# Fitting a minibinder to a PDDEXK-like domain

A surface that mixes oily side chains with charges and exposed backbone poses a chemical problem. A binder must cover the nonpolar parts without stranding polar groups that would otherwise bond to water. Our target, a putative exodeoxyribonuclease 8 PDDEXK-like domain-containing protein from Planctomycetota, presents such a surface across its strands, helices and loops.

Target sequence: MRIDYFSPASGGGIVDLKTCDDLTYFEADARRYGYAHQLAFYRAVLAVARGGELFPVHLIAIEKKPPFRCGVWRFHDDALASAQRENEAAIARLRECQSRDQWPSGYEEARVFDFI

Starting binder, 92 residues: SKEERKMLKDLSKWEKFLEKALKKEKDPDNRFIYRHLINNIKDLKEVIENFLASGEDDKEFKELLKYLHDAIKENIKLFVEFVKKQKKAASQ

Co-folded model of the target and the binder:
């Protein structure tokens, strides 16, 4: 295991841990499962507690068994900001549909619920 | 080793605390974050348990486990602080 590219976020950063059977496929899985949107939401919630300060976010993936291969990713601030704008837009569309008791397109719901 | 077993003890204590807090929490966004933190704890416990069972003595990996243990502790503190402030603001 190599640790020289590990970037600790101790002292106010967000560190998220995921486990997997085989790290080889992890980046593709992370994109498919929307981890950026989940972590952007979590970061936004915590920023409220700190007067709007946005924390750096690291994702660490570790294999559950030997050799315990691991990978560390830092999310780019622009990627998290874009994901959060998408989160907020989806929530706003859902609220608009609920307030009108109308569902004009019928598919915006799915995007919001994948996050939550 | 003794340090890894200590970490498991800490993680179990924090897991129990968060599960109790989750039972009382009604805000679905807060419930999501509680579940997220609990899952992080469960995952780290599994990795530590498997590491102990493997018999490996990888010094760098032990340092990673300690770092994750400390990072999870800090993330719990941040979220508990947030929930306290949120509830205080709601009661004014």

All structures and outcomes here are computational predictions, untested by experiment.

The binder meets the target through its second and third helices. Each design mutates the template, meaning the best binder so far, and is compared with it. Mutations are always in the binder, and target residues are identified as such.

## 1. Ile41Val

Should we expect Ile41Val to boost binding? Yes, a boost is predicted. Neither isoleucine nor the smaller valine at this helix 2 position makes steady contact with the target, so the contacts do not explain the gain. An effect on the binder's own packing is possible. Val41 enters the template.

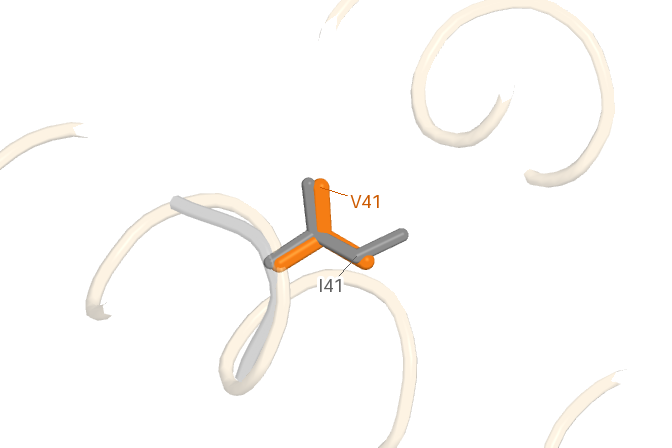
Ile41Val has no target residue near enough to draw; close-ups show old side chains in gray, new ones in orange and target residues in blue. Dashes in these pictures mark polar contacts in a single prediction; the text goes by what most predictions agree on, which may be fewer bonds.

## 2. Glu46Lys

Does Glu46Lys leave the target more firmly bound in the model? No, about as firmly, and the template stands. Glu46, on helix 2, only grazes the target's Thr19 and Lys64, while lysine has no steady partner. The binder's Phe32 picks up target Phe115. Tolerance of a charge reversal suggests that position 46 contributes little.

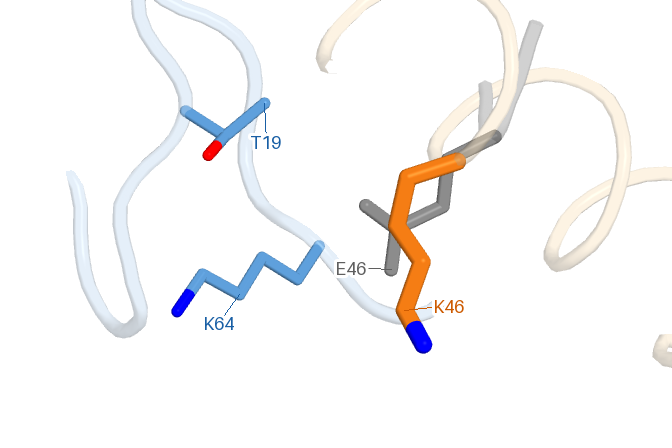
Glu46Lys is shown with target Thr19 and Lys64.

## 3. Asp29Ala and His36Gln

Does the variant with Asp29Ala and His36Gln retain less predicted affinity? No, it retains about the same. Both sites are on helix 2. Alanine rests against target Phe41 as aspartate did. Glutamine gives up histidine's hydrogen bond to target Asp16 and its packing on Tyr42, merely brushing Lys18 and Gln38. That bond appears dispensable, at least in this pairing. Neither mutation is kept.

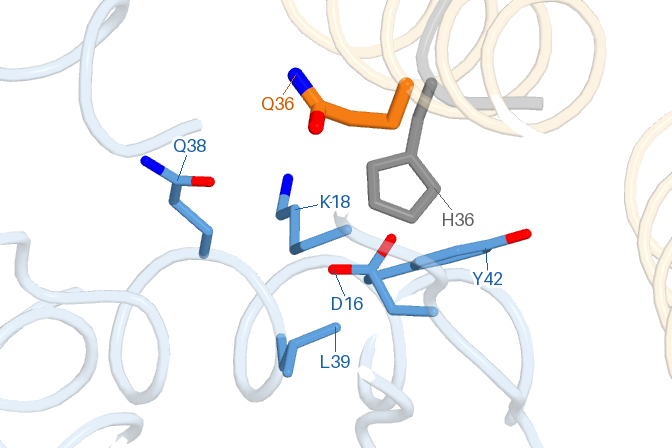
His36Gln is shown with target Asp16, Lys18, Gln38, Leu39 and Tyr42.

## 4. Ile33Thr, Asn50Phe and Lys85Ile

How do Ile33Thr, Asn50Phe and Lys85Ile rate as changes to binding? Harmful, by prediction, so they are dropped. On helix 2, the smaller, more polar Thr33 keeps target Tyr42 but loses Val45. Phe50 lies against target Lys64 and Phe68, but cannot make asparagine's hydrogen bond to the Lys64 backbone. Position 85, on helix 3, barely reaches the target either way.

The binder's Glu46 gains a salt bridge to target Lys64, evidently too little compensation. Either helix 2 loss could explain the decline.

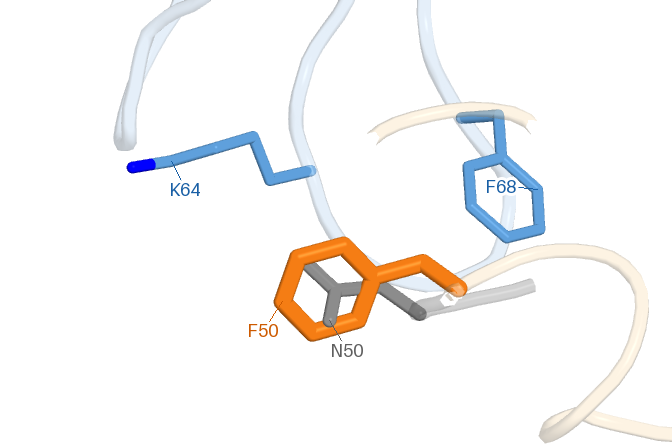
Asn50Phe is shown with target Lys64 and Phe68.

## 5. Phe51Trp, Phe61Trp and Tyr67Trp

Are Phe51Trp, Phe61Trp and Tyr67Trp likely to strengthen binding? No, expect little change. Trp51, on helix 2, has only slight contact with target Phe68, where phenylalanine packed. On helix 3, Trp61 keeps target Ile62 and Phe68. Trp67 keeps target Phe6, Pro8 and Ile60 and adds Val15, but loses tyrosine's hydrogen bond to the Phe6 backbone. The larger rings seem to fit without net benefit, and the template is unchanged.

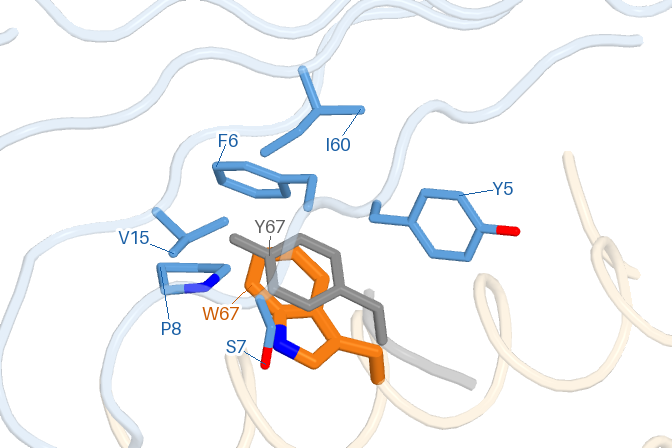
Tyr67Trp is shown with target Tyr5, Phe6, Ser7, Pro8, Val15 and Ile60.

## 6. Glu56Arg

Would Glu56Arg give a firmer modelled hold on the target? No, much the same hold. In the loop between helices 2 and 3, glutamate lies against target Pro66 and Phe68, whereas arginine keeps only Phe68. These partners are uncharged, which may be why either charge serves. Glu56 stays.

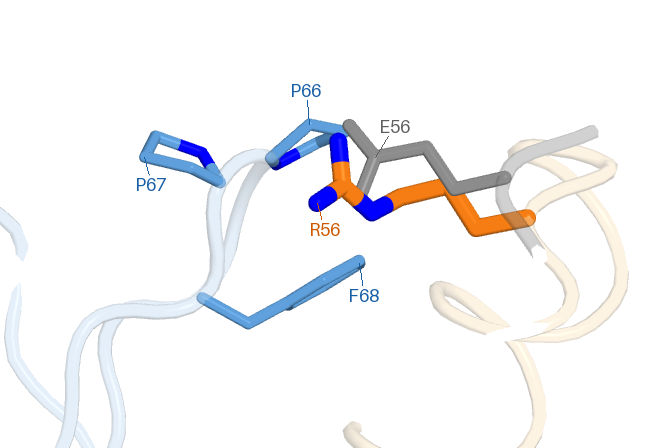
Glu56Arg is shown with target Pro66, Pro67 and Phe68.

## 7. Leu68Tyr and Ala71Ile

Is predicted affinity lower with Leu68Tyr and Ala71Ile? Yes, far lower, and both are discarded. These helix 3 positions face the target's strands. Tyr68 keeps leucine's contacts with target Leu17 and Ile60 and adds Ile62, while Ile71 meets Val15 as alanine did.

Elsewhere, the binder's Asp43 loses target Leu17, and its Asn75 loses a hydrogen bond to the target's Gly13 backbone. The added bulk may wedge the helix away from a snug fit, though neither mutation is tested alone.

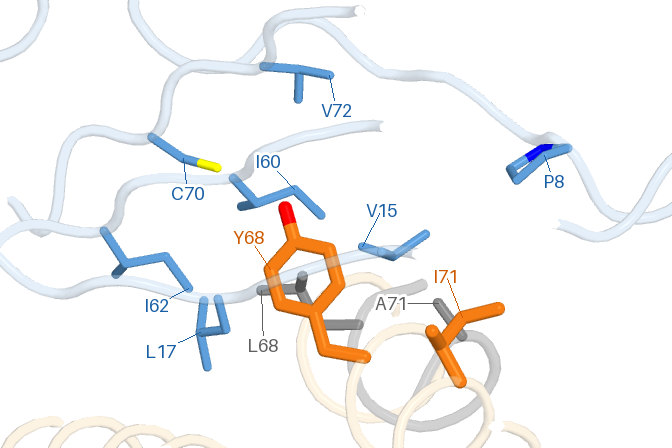
Leu68Tyr and Ala71Ile are shown with target residues including Val15, Leu17, Ile60 and Ile62.

## 8. Glu74Asp

What is the verdict on Glu74Asp? Neutral for binding, most likely. Glutamate at this helix 3 site has no steady target contact, and the shorter aspartate just skims target Ala9 and Ser10. Neither acid appears to find a useful partner. The template stays as it is.

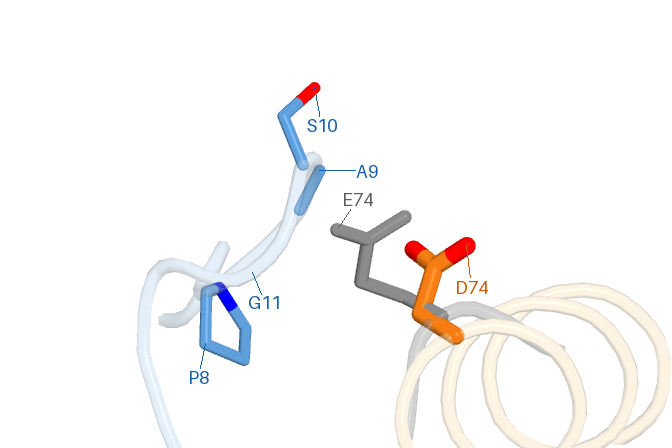
Glu74Asp is shown with target Pro8, Ala9, Ser10 and Gly11.

## 9. Asn75His

Should we expect tighter binding from Asn75His? No, the prediction is about level. From helix 3, asparagine's amide hydrogen-bonds to the backbone of target Gly13 and Val15. Histidine instead packs against target Ile14, Val15 and Tyr42, while the binder's Leu68 and Ala71 lose contacts with the strands. New packing may roughly repay these losses. Histidine is not adopted.

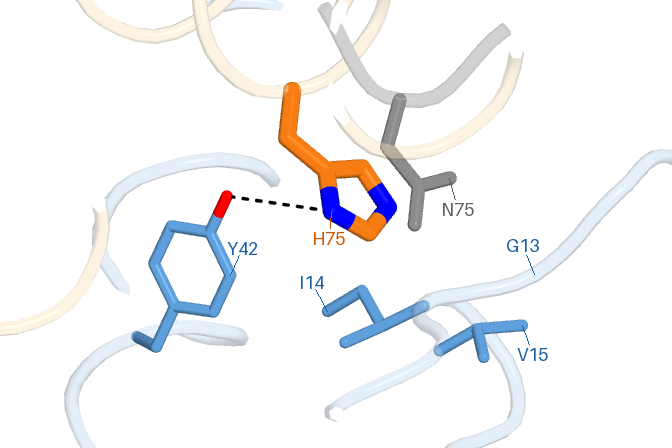
Asn75His is shown with target Gly13, Ile14, Val15 and Tyr42.

## 10. Phe51Tyr, Tyr67Phe and Phe79Leu

Do Phe51Tyr, Tyr67Phe and Phe79Leu tighten the predicted grip? No, it is about as firm as before. Tyr51 still packs on target Phe68. Phe67 lacks the hydroxyl that bonded to the target's Phe6 backbone, but keeps the ring contacts and adds Val15. Position 79, on helix 3, only brushes target Leu46 in either form.

The binder's Asn75 also loses its bond to target Val15. Together with design 5, this suggests that position 67 can do without its hydroxyl. None of these mutations is carried forward.

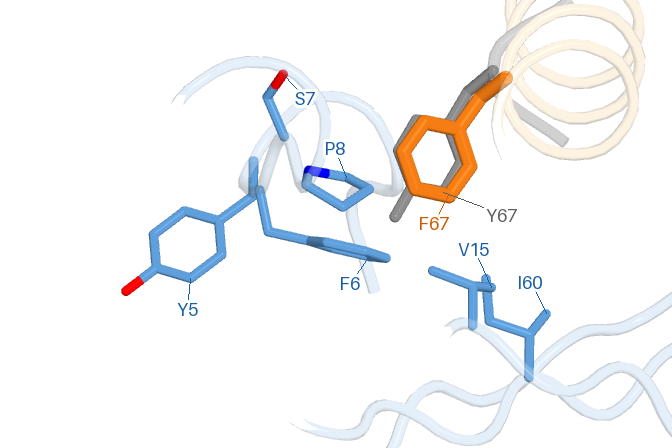
Tyr67Phe is shown with target Tyr5, Phe6, Ser7, Pro8, Val15 and Ile60.

## 11. Leu44Phe and Glu74Trp

Does the variant with Leu44Phe and Glu74Trp have less computed affinity? No, it has more, and becomes the template. Phe44, on helix 2, packs on target Leu17 as leucine did. Trp74 replaces an unpartnered acid and lies across target Gly11, Gly12, Gly13 and Phe55.

Glycines leave their backbone open to a broad, flat ring. This new packing plausibly outweighs the contacts lost by the binder's Asp43 and Leu68, though Phe44 may share the credit.

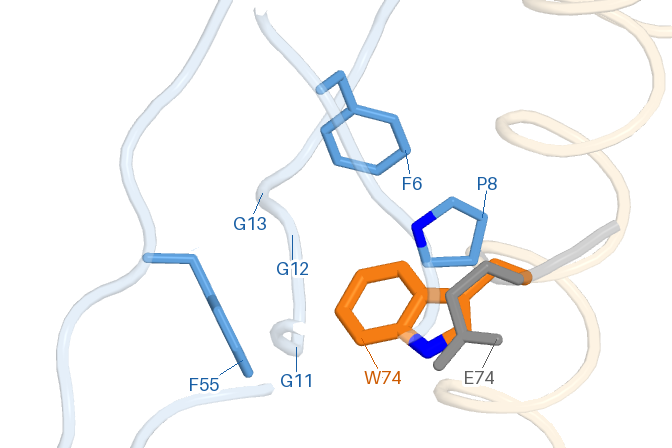
Glu74Trp is shown with target Phe6, Pro8, Gly11, Gly12, Gly13 and Phe55.

## 12. Glu60Gln, Lys62Glu and Asn75Gln

How should we rate Glu60Gln, Lys62Glu and Asn75Gln? Beneficial to predicted binding, and all three join the template. Early in helix 3, position 60 shifts from grazing target Met1 to grazing Arg2, and position 62 remains without steady contact. The longer Gln75 gives up the bond to target Gly13, keeps the one to the Val15 backbone, adds one to Tyr42, and packs on Ile14 and Leu46.

The binder's Asp58 also gains a salt bridge to target Arg2, while its His36 trades a hydrogen bond to target Asp16 for packing. Glutamine's mix of polar and nonpolar contacts is an attractive explanation, but its effect is not isolated.

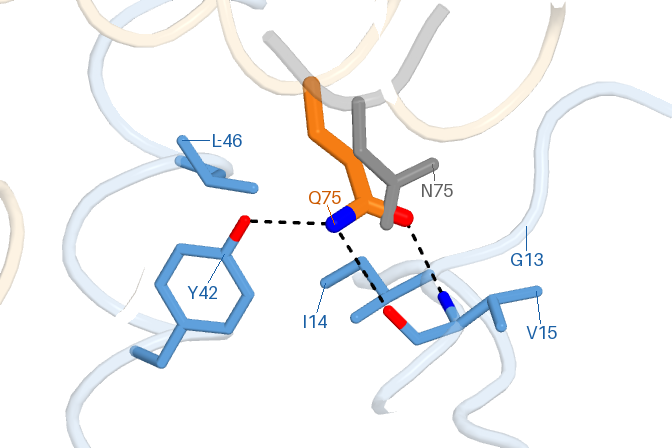
Asn75Gln is shown with target Gly13, Ile14, Val15, Tyr42 and Leu46.

## 13. Phe61Tyr, Leu64Val and Trp74Thr

Can we expect a boost from Phe61Tyr, Leu64Val and Trp74Thr? No, a large decline is predicted, and the template stands. All three lie on helix 3. Tyr61 keeps target Ile62 and Phe68 but loses Arg2 and Cys70. The shorter Val64 meets target Cys70 in place of Ile3. Thr74 loses tryptophan's packing on target Gly13, Ile14 and Phe55, and the binder's Asp58 loses its salt bridge. Weakened packing at several points along the helix probably adds up.

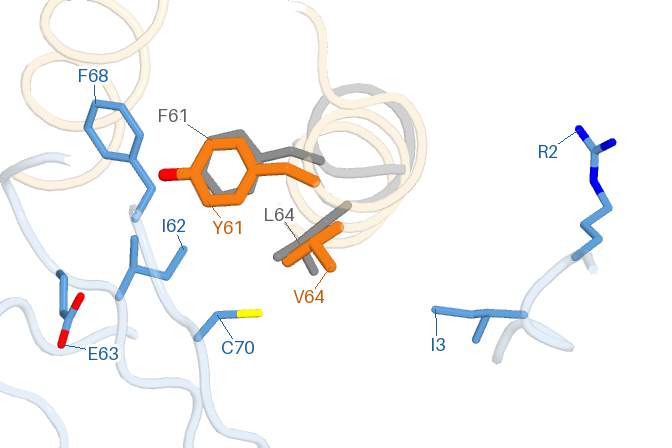
Phe61Tyr and Leu64Val are shown with target Arg2, Ile3, Ile62, Glu63, Phe68 and Cys70.

## 14. His36Pro and Asn40Gln

Is the target held more firmly in the model with His36Pro and Asn40Gln? No, less firmly, so neither is kept. Pro36 leaves target Asp16, keeps Tyr42, and touches Gln38 and Ile116. Gln40 still bonds to target Asp16 but loses asparagine's hydrogen bond to the Leu17 backbone.

The binder's Asp29, Phe32 and Ile33 each lose a contact too. Proline lacks the backbone NH that a helix relies on and may distort helix 2, although the lost bond at position 40 could also matter.

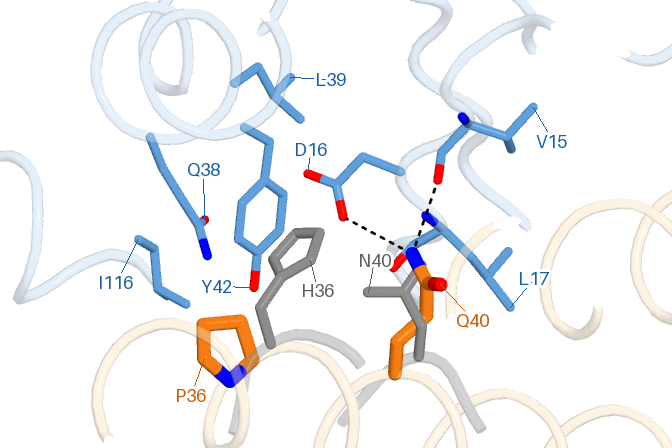
His36Pro and Asn40Gln are shown with target residues including Asp16, Leu17, Gln38, Tyr42 and Ile116.

## 15. Phe82Ala and Lys85Ile

Do Phe82Ala and Lys85Ile cost predicted affinity? No, it stays about the same, as does the template. Late in helix 3, even alanine touches target Val45 and Val48, as phenylalanine did. Ile85 exchanges lysine's hydrogen bond to the target's Ala49 backbone for packing on Val48. The binder's His36 regains its bond to target Asp16, and its Asp58 loses the salt bridge to target Arg2. This end of the helix seems forgiving, and that bridge looks optional.

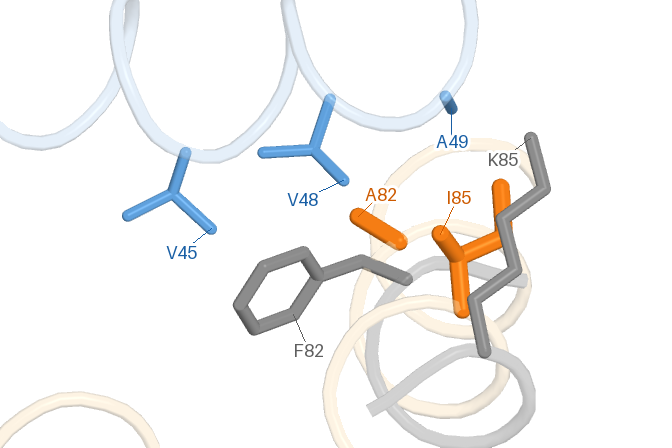
Phe82Ala and Lys85Ile are shown with target Val45, Val48 and Ala49.

## 16. Asp29Asn, Arg35Lys and Trp74Glu

How do Asp29Asn, Arg35Lys and Trp74Glu affect binding? For the worse, most likely, and they are set aside. On helix 2, Asn29 still meets target Phe41, and position 35 has no steady contact either way. Glu74 loses tryptophan's packing on target Gly13, Ile14 and Phe55. The Asp58 salt bridge goes too, but design 15 tolerated that, leaving the missing ring as the likeliest cause.

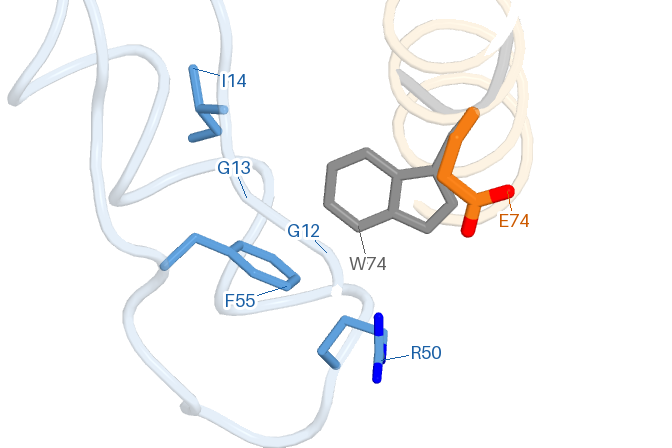
Trp74Glu is shown with target Gly12, Gly13, Ile14, Arg50 and Phe55.

## What this target wants from a binder

The best binder is design 12, carrying Ile41Val, Leu44Phe, Glu60Gln, Lys62Glu, Glu74Trp and Asn75Gln. It is predicted to bind far better than the start, with a confidently modelled interface.

Final binder: SKEERKMLKDLSKWEKFLEKALKKEKDPDNRFIYRHLINNVKDFKEVIENFLASGEDDKQFEELLKYLHDAIKWQIKLFVEFVKKQKKAASQ

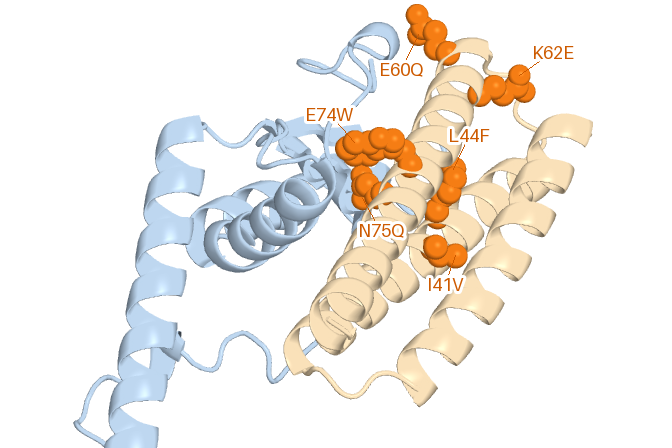
The final complex shows the target in pale blue, the binder in pale orange and the side chains that differ from the start as orange spheres.

On helix 3, the predictions favor tryptophan at 74, against the target's glycine loop and Phe55, and glutamine at 75, bonding to target Val15 and Tyr42. Both arrived alongside other mutations. They also favor keeping Phe61 and Leu64 as nonpolar packing, an aromatic ring at 67 by target Phe6 and Pro8, and the modest bulk of Leu68 and Ala71 against the strands.

On helix 2, the favored pattern is valine at 41, nonpolar Ile33 and Phe44 against target Val45 and Leu17 respectively, and an aromatic ring at 51 by target Phe68. The short amides of Asn40 and Asn50 supply hydrogen bonds to the target's backbone. Charge at 46 and 56 seems to matter little, and positions 82 and 85 tolerate a joint change.

With the caution that these mutations were tested in groups, the predictions argue against enlarging 68 and 71 together, putting proline at 36, giving up the backbone bonds at 40 and 50, or replacing Trp74 with a smaller polar side chain.